# Substitutions in a minibinder against pyridoxine 5'-phosphate synthase

Pyridoxine 5'-phosphate synthase is a bacterial enzyme of vitamin B6 synthesis. The site considered here combines a strand and helix at the beginning of the target chain with a strand and its surroundings near the end.

Target sequence: MNLEMAVTEEMVNIALETKPEYVCLVPEKREELTTEGGLDVVGHLDKIKAAIEKLTAAGIKVSLFIDPEQSQIDASKAAGAPFVELHTGHYAEATDDKELAKELERIAEAARYADSQGITVNAGHGLTYHNVGPIAALPEIYELNIGHSIIGRAVFDGLHKAVADMKL

Starting binder, 63 residues: DLEDEIVRAREDMARIARENFLGVDFKLSKDIPLSKHVSIVVTVELDKDTGELFPGLGLRIRK

In silico complex, binder last:
């Protein structure tokens, strides 16, 4: 079981009681956001570090949902995060080939850097079976998520096509 | 069987949410393995303001 949660004492206590296998720390408040919508680890290092220590001591694996930038990765390492999830929203929203290539390179550089620092690198937000291929091809990405807003049986019909398109 | 697993996962997570996550925003997810590298992700999200549960589905790929 995985839990996405804000970095609050209340949510940390709930996570310690329910004992999910994974927790992903995400922003809740505007002051916790970066410009891209990731968690601002640089600005809230002590708070995030304390949360990671408590969760890790209970055997919970912790990931930080961050922008694909060196400063947030450095802060994530200093906070003791074993995982990061790189925000792929700007990549997913790119409207032309030049912007797409730029955003892909940002993620690729961030993935290489985080991996070099000993952090396991995941990716998510806005990935679809249409745009996921280039992200999946990055050797440093360990896990990625494709979101569907489809509810019910339509997912089964699309699943075979999505897996084939990923060339796994 | 897969539809039954998805329904059971949603029901279990909805119960856990109502028992443990009163008055907070959160997102729970559970993986149903399809292969060594691929899982269906079943999600439940609670809106603390309305009390509404938002089910979702996704795909997770792990190298």
């Amino acid at each position: 079981m995985n839990l996405e949660m804000a970095v609050t004492e209340e949510m940390v206590n709930i996570a310690l009681e329910t004992k999910p296998e994974y927790v992903c720390l995400v922003p809740e408040k505007r002051e916790e956001l970066t410009t891209e919508g990731g968690l601002d680890v640089v600005g809230h290092l002590d708070k995030i570090k304390a949360a990671i220590e408590k969760l890790t001591a209970a055997g919970i694996k912790v990931s930080l949902f961050i922008d694909p930038e060196q400063s947030q990765i450095d802060a994530s390492k200093a906070a003791g995060a074993p995982f990061v999830e790189l925000h792929t929203g700007h990549y997913a929203e790119a409207t032309d080939d030049k912007e797409l290539a730029k955003e892909l390179e940002r993620i690729a550089e961030a993935a290489r850097y985080a991996d070099s620092q000993g952090i396991t690198v995941n990716a998510g937000h806005g990935l679809t079976y249409h745009n996921v291929g280039p992200i999946a091809a990055l050797p440093e990405i360990y896990e990625l998520n494709i979101g569907h807003s489809i509810i019910g049986r339509a997912v089964f019909d699309g699943l075979h096509k999505a897996v084939a398109d990923m060339k796994l | 069987d897969l539809e039954d697993e998805i329904v059971r996962a949603r029901e279990d997570m909805a119960r856990i949410a109502r028992e443990n996550f009163l008055g907070v925003d959160f997102k729970l997810s559970k993986d149903i393995p399809l292969s060594k590298h691929v899982s269906i992700v079943v999600t439940v999200e609670l809106d603390k303001d309305t009390g509404e549960l938002f089910p979702g589905l996704g795909l997770r790929i792990r190298k």

The binder's first strand forms backbone hydrogen bonds with target N2 and E4, and its third strand does so with target L144, I146 and H148. The loop after its helix lies against the target helix bearing E10, M11 and I14.

All structures and binding changes here are computed, and none has been confirmed by measurement. Each variant is compared with the parent, the best design up to that point. Residues belong to the binder unless marked as the target's.

## 1. L22F

Does L22F improve on the parent's binding? No, predicted binding is on a par. In the loop after the helix, L22 only grazes target E10, and the larger phenylalanine finds no lasting partner. Elsewhere, L59 loses contact with target L159. The parent stays.

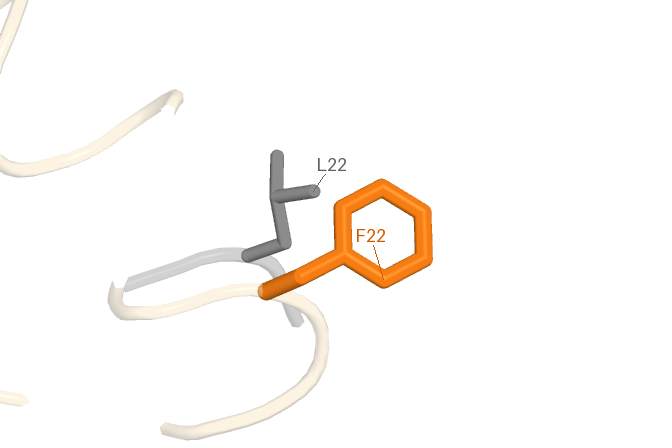
L22F is shown with the old side chain gray and the new one orange; target residues, blue in other close-ups, are too distant to draw. The close-ups each come from a single predicted structure, whose polar contacts are dashed; the discussion ignores those that don't recur across predictions.

## 2. D25N

True or false: D25N costs the binder some binding? False; binding is predicted to hold. Loop residue D25 sits near target E28, which is also negative. Neutral asparagine replaces that repulsion with a hydrogen bond, but the friendlier chemistry brings no evident advantage, and D25 remains.

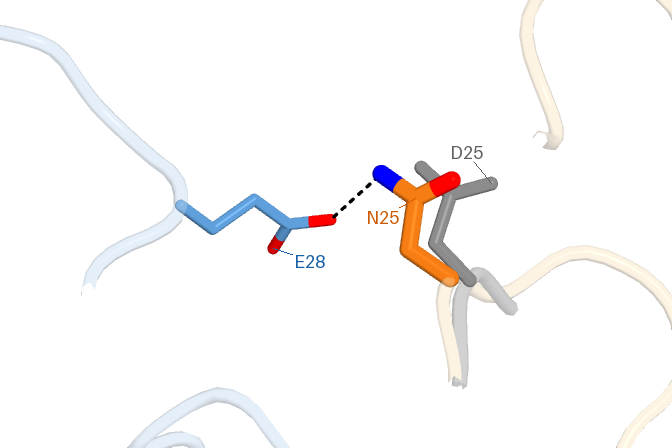
D25N appears beside target E28.

## 3. L22M

Does L22M help or harm binding? Neither, really, according to the prediction. Flexible methionine makes no stable target contact, while F26 and L59 lose their packing against target L3 and L159, respectively. Position 22 appears to contribute little, and leucine stays.

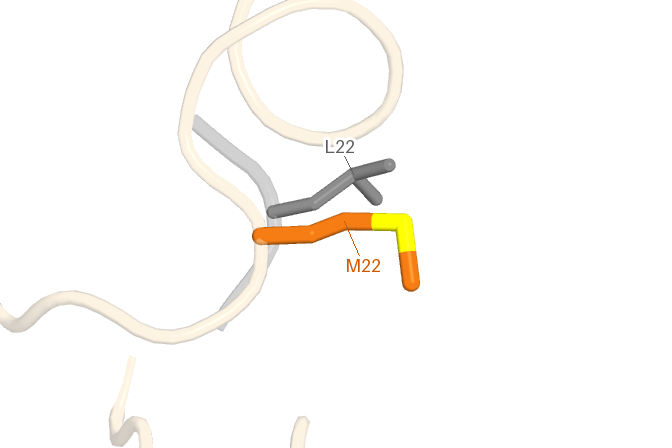
L22M is shown with no target residue near enough to draw.

## 4. V24H

What is the net effect of V24H? A net gain in predicted binding. Valine in this loop rests against target E10 and M11. Histidine keeps both contacts, reaches target I14 and hydrogen-bonds to target E10, while K63 gains contact with target A136. A larger, polar ring may suit this partly charged, partly hydrophobic surface. This variant becomes the parent.

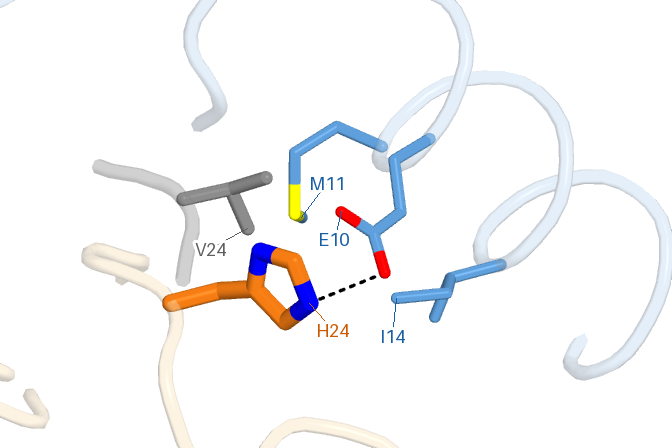
V24H appears with target E10, M11 and I14.

## 5. N20K + H24V + T43S

Is binding better with N20K + H24V + T43S? No, predicted binding declines. Helix residue N20 rests against target T18, whereas lysine only skims that area. Valine at 24 gives up the hydrogen bond to target E10 and the contact with target I14. In the second strand, serine loses threonine's contact with target H148. Undoing V24H probably contributes, though the other substitutions may too. The parent stays.

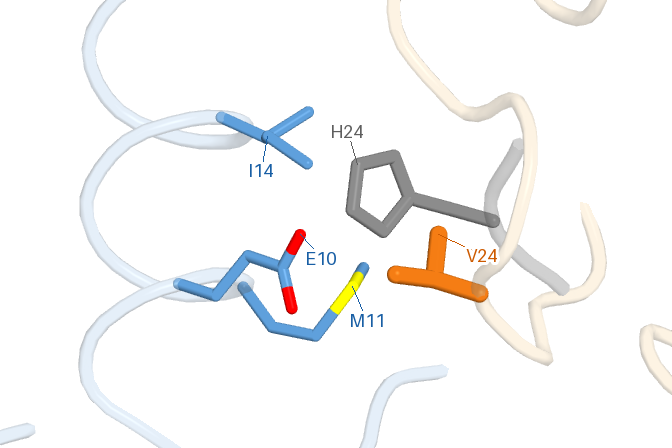
H24V is shown against target E10, M11 and I14.

## 6. V41L

True or false: V41L weakens binding? False; modelled binding is retained. This second-strand position trades a glancing contact with target H148 for one with target N145. H24 also loses its hydrogen bond to target E10, suggesting that this bond is dispensable. V41L is not kept.

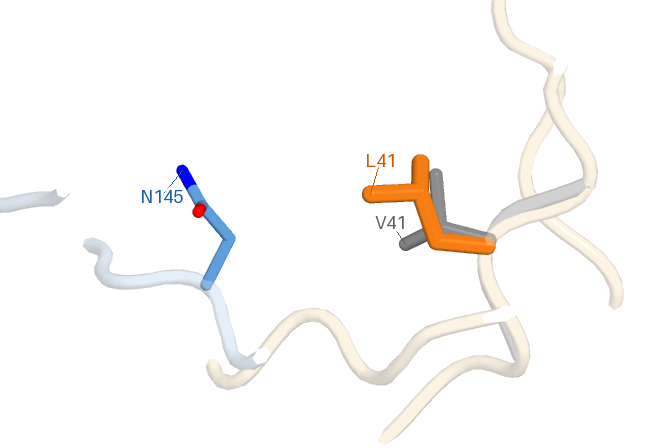
V41L appears near target N145, with the old binder laid onto the new pose.

## 7. E3L + N20I + P55G

Does E3L + N20I + P55G help or harm? It harms predicted binding. In the helix, L3 gains contact with target F156, and position 20 shifts from target T18 to target I14. In the third strand, G55 brushes target I150, where proline had no lasting contact. Glycine may loosen the strand, or asparagine may fit better at 20, but no cause is isolated. The parent stays.

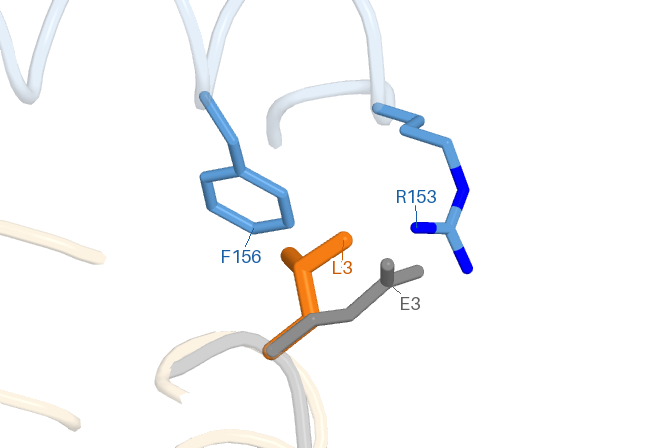
E3L appears with target R153 and F156, with the old binder overlaid on the new pose.

## 8. R62K

What does R62K do to binding overall? No net effect is predicted. Lysine preserves this third-strand residue's packing against target Y142 and E143 but loses the salt bridge to the latter. K63 also slips away from target I141. The bridge from position 62 seems expendable in this setting. R62 remains.

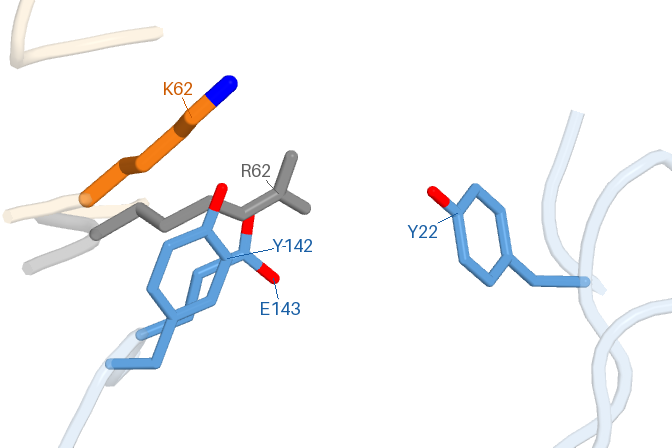
R62K is shown with target Y22, Y142 and E143.

## 9. E3D

Does the E3D variant bind better than the parent? No, the two are predicted to be about level. Neither acidic side chain holds a target contact from this helix position. S29 loses a hydrogen bond to target N2 without apparent cost, and the parent stays.

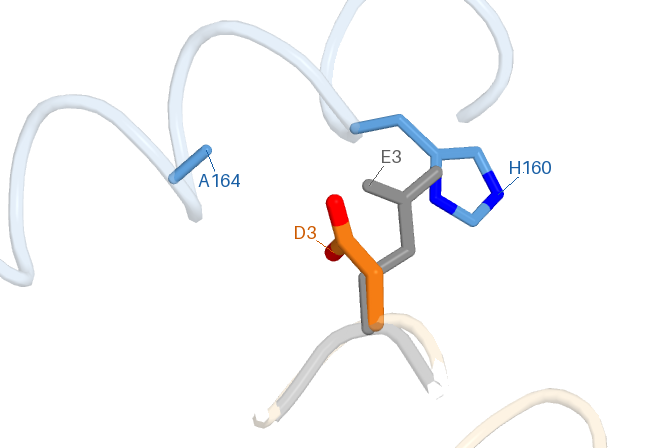
E3D appears with target H160 and A164, with the old binder placed on the new pose.

## 10. M13L + K48E + L59V

True or false: M13L + K48E + L59V sacrifices some binding? False; predicted binding rises. Unlike methionine, L13 reaches from the helix to target M1, and I16 joins it. In the third strand, V59 keeps the backbone bond to target I146 while its packing moves from target Y129 to target L159.

The charge reversal at loop position 48 removes a salt bridge to target E28, but D25 also ceases to crowd that acid. H24 loses its bond to target E10, and F26 its packing against target L3. Added hydrophobic contact may outweigh the losses, though no substitution can be credited alone. All three are carried forward.

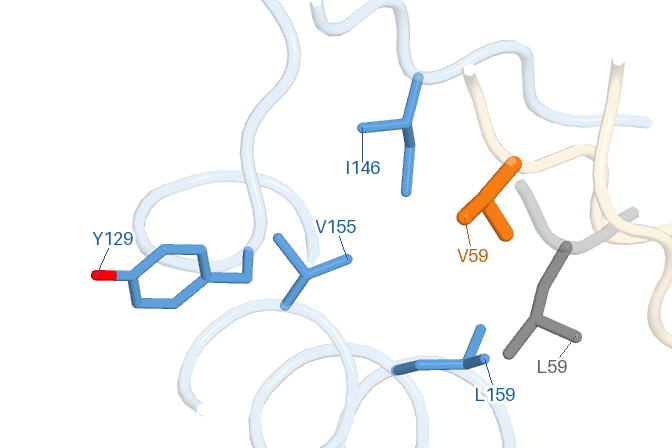
L59V is shown among target Y129, I146, V155 and L159.

## 11. F54H + R60L + K63V

Is F54H + R60L + K63V a help or a harm? A harm to predicted binding. In the third strand, leucine at 60 still touches target E143 but cannot reproduce arginine's salt bridge to it or the hydrogen bond to target N145. Terminal V63 keeps the backbone bond to target Y142 and meets target A136, yet loses lysine's broader packing and its bonds to the backbone of target P139 and I141. H54 gives up a faint contact with target S149. The lost polar bonds are a plausible cause, and the parent stays.

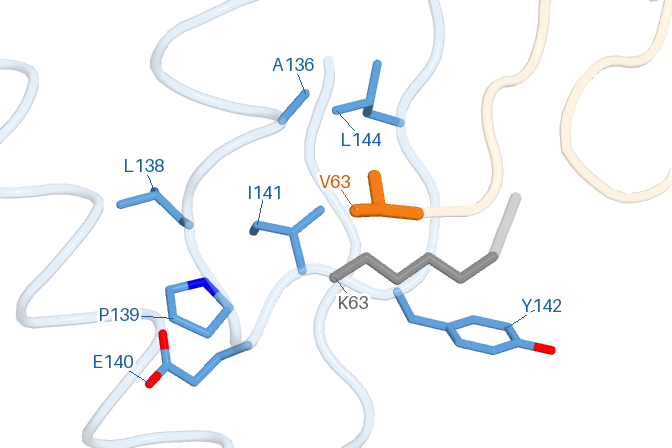
K63V appears with target A136, L138 through Y142, and L144.

## 12. V59L

What is the net result of V59L? Essentially no change in computed binding. Leucine keeps the backbone bond to target I146 and the contact with target L159, and adds packing against the former. Either side chain serves, which suggests that variant 10 owed its gain to M13L, K48E or both. V59 remains.

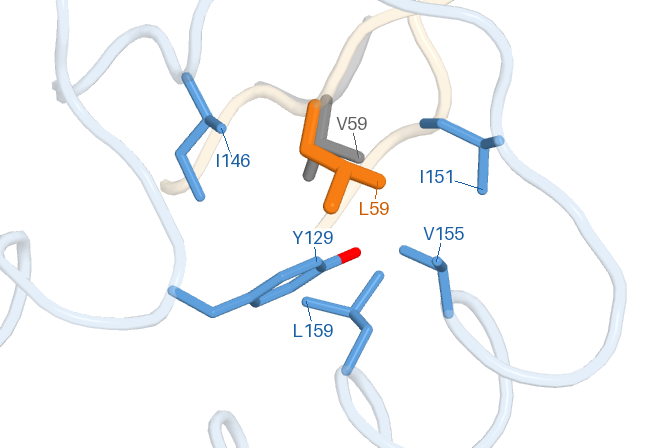
V59L is shown among target Y129, I146, I151, V155 and L159.

## 13. D1S

Has binding improved with D1S? No, it is predicted to be much the same. The binder's first residue has no lasting target contact as either aspartate or serine, so its charge probably matters little. The parent stays.

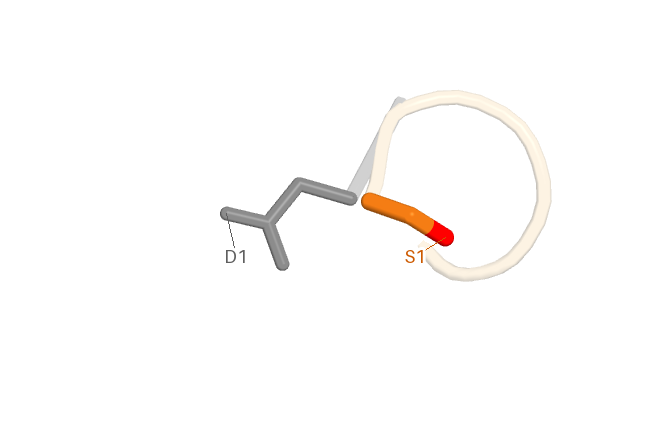
D1S is shown with no target residue within drawing range.

## 14. L28M + R60G + R62H

True or false: L28M + R60G + R62H costs binding? True, and the predicted loss is large. In the first strand, M28 keeps leucine's contact with target M1 but not with target L3. Glycine at 60 loses the hydrogen bond to target N145, and neither G60 nor H62 forms a salt bridge with target E143, which now has the like-charged D31 nearby. Losing both arginines may be much harder to absorb than R62K was, although L28M could share the blame. None is kept.

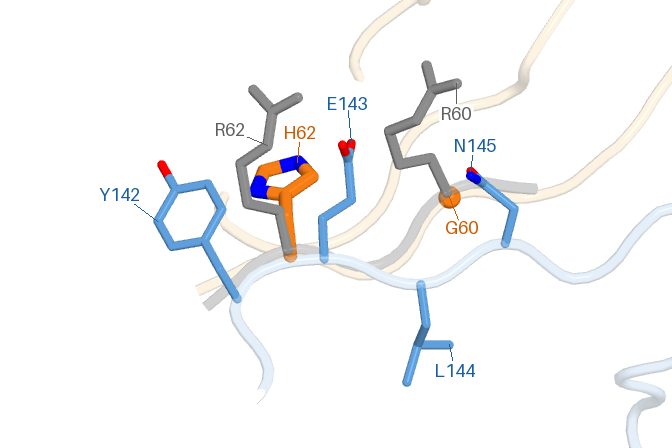
R60G and R62H appear with target Y142 through N145, with the old binder overlaid on the new pose.

## 15. H24V

Does H24V alone help or harm? It harms predicted binding. Both residues touch target E10, M11 and I14, and histidine makes no hydrogen bond to the target in this parent, so the contacts do not explain the difference. The preference nevertheless agrees with variants 4 and 5, and H24 stays.

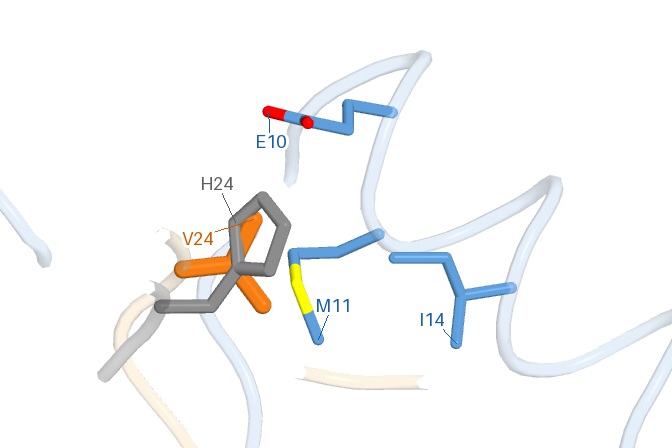
H24V appears beside target E10, M11 and I14.

## 16. F26V

On balance, what does F26V do? It gives a net gain in modelled binding. Phenylalanine in the first strand only skims target L3, E4 and M11, whereas valine settles against target L3 and M11. Its compact, branched side chain favors strands and may fit this hydrophobic spot better than a bulky ring. This variant becomes the parent.

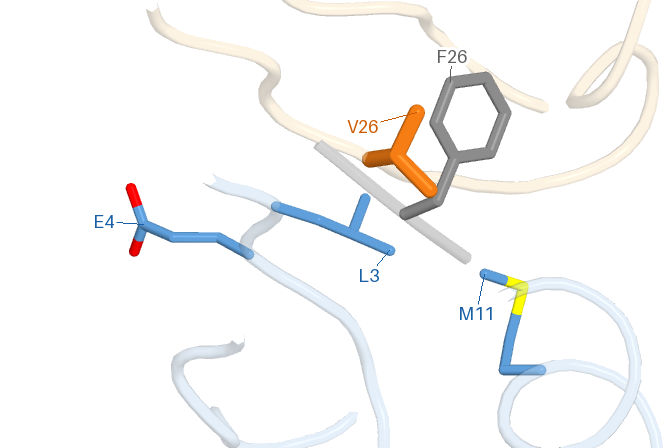
F26V is shown with target L3, E4 and M11.

## 17. K27T + V38E + L57N

Does K27T + V38E + L57N improve binding? No, predicted binding is comparable. T27 preserves lysine's backbone bond and packing with target E4. In the second strand, E38 firms up a slight contact with target V163. In the third, N57 replaces leucine's glancing contacts with a backbone bond to target H148 and packing against target I151. Placing polar groups by hydrophobic residues may offset the added contact. The parent stays.

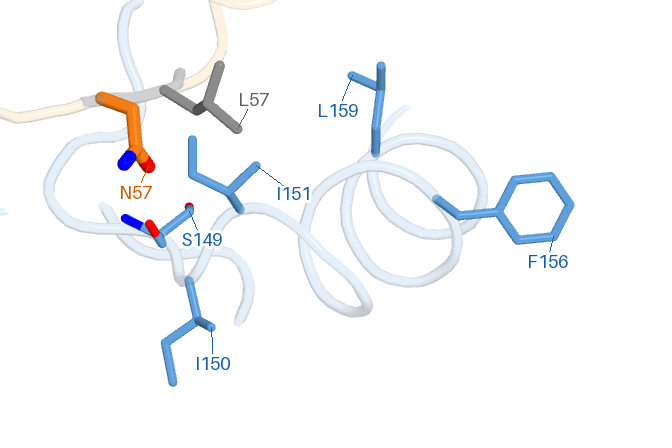
L57N appears with target S149, I150, I151, F156 and L159.

## 18. V26F + L28Q + R62P

True or false: V26F + L28Q + R62P reduces binding? True; predicted binding falls sharply. No reliable bound structure emerges, so the new contacts are unknown. In the parent, V26 and L28 together cover target M1, L3 and M11, and R62 pairs with target E143. Phenylalanine undoes an earlier gain, glutamine is polar, and proline tends to disrupt strands, so all three could contribute. None is kept.

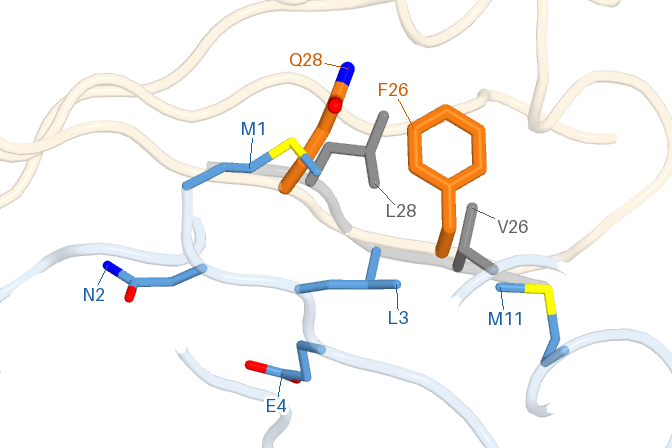
V26F and L28Q are shown with target M1 through E4 and M11.

## 19. L2Q + D47T + E48L

Does L2Q + D47T + E48L help or harm binding? It is predicted to harm it. Helix position 2 has no stable target contact either way, and T47 loses aspartate's slight contact with target K29. In this parent, E48 forms a salt bridge with target R30, which leucine cannot make. Removing two acids beside a basic target loop is a likely cause, though neither removal is tested alone. The parent stays.

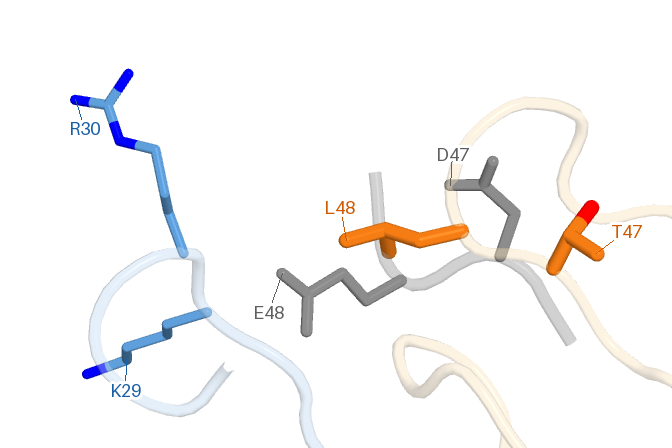
D47T and E48L appear beside target K29 and R30.

## The best design

Variant 16 is the best overall. It carries M13L + V24H + F26V + K48E + L59V and is predicted to bind far better than the start.

Final sequence: DLEDEIVRAREDLARIARENFLGHDVKLSKDIPLSKHVSIVVTVELDEDTGELFPGLGVRIRK

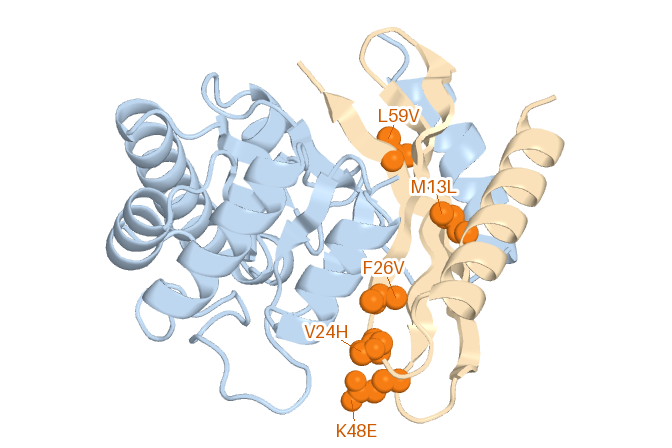
The whole final complex shows the target in pale blue, the binder in pale orange and the side chains that differ from the start as orange spheres.

## What this target wants from a binder

The predictions favor a binder that pairs its backbone with both target strands: K27 and S29 with target E4 and N2, and V59, I61 and K63 with target I146, L144 and Y142.

Around target M1, L3 and M11, they favor hydrophobic side chains, supplied by L13, I16, F21, V26 and L28. The clearest preferences, each tested alone, are compact valine over phenylalanine at 26 and histidine over valine at 24, facing target E10, M11 and I14.

Elsewhere they favor complementary polar groups, although this evidence comes from combined substitutions. R60 and R62 meet target E143, with lysine tolerated at 62. K63 bonds to nearby target backbone, and acidic E48 and D49 face the target loop bearing K29 and R30.

The predictions argue against stripping the basic residues from the binder's end or the acids from around position 48. Replacing N20 or L28, or introducing glycine or proline into the third strand, also occurs only in variants predicted to bind less well. Single substitutions at 1, 3, 22, 25, 41 and 59 change little, and an extra contact does not by itself promise stronger predicted binding.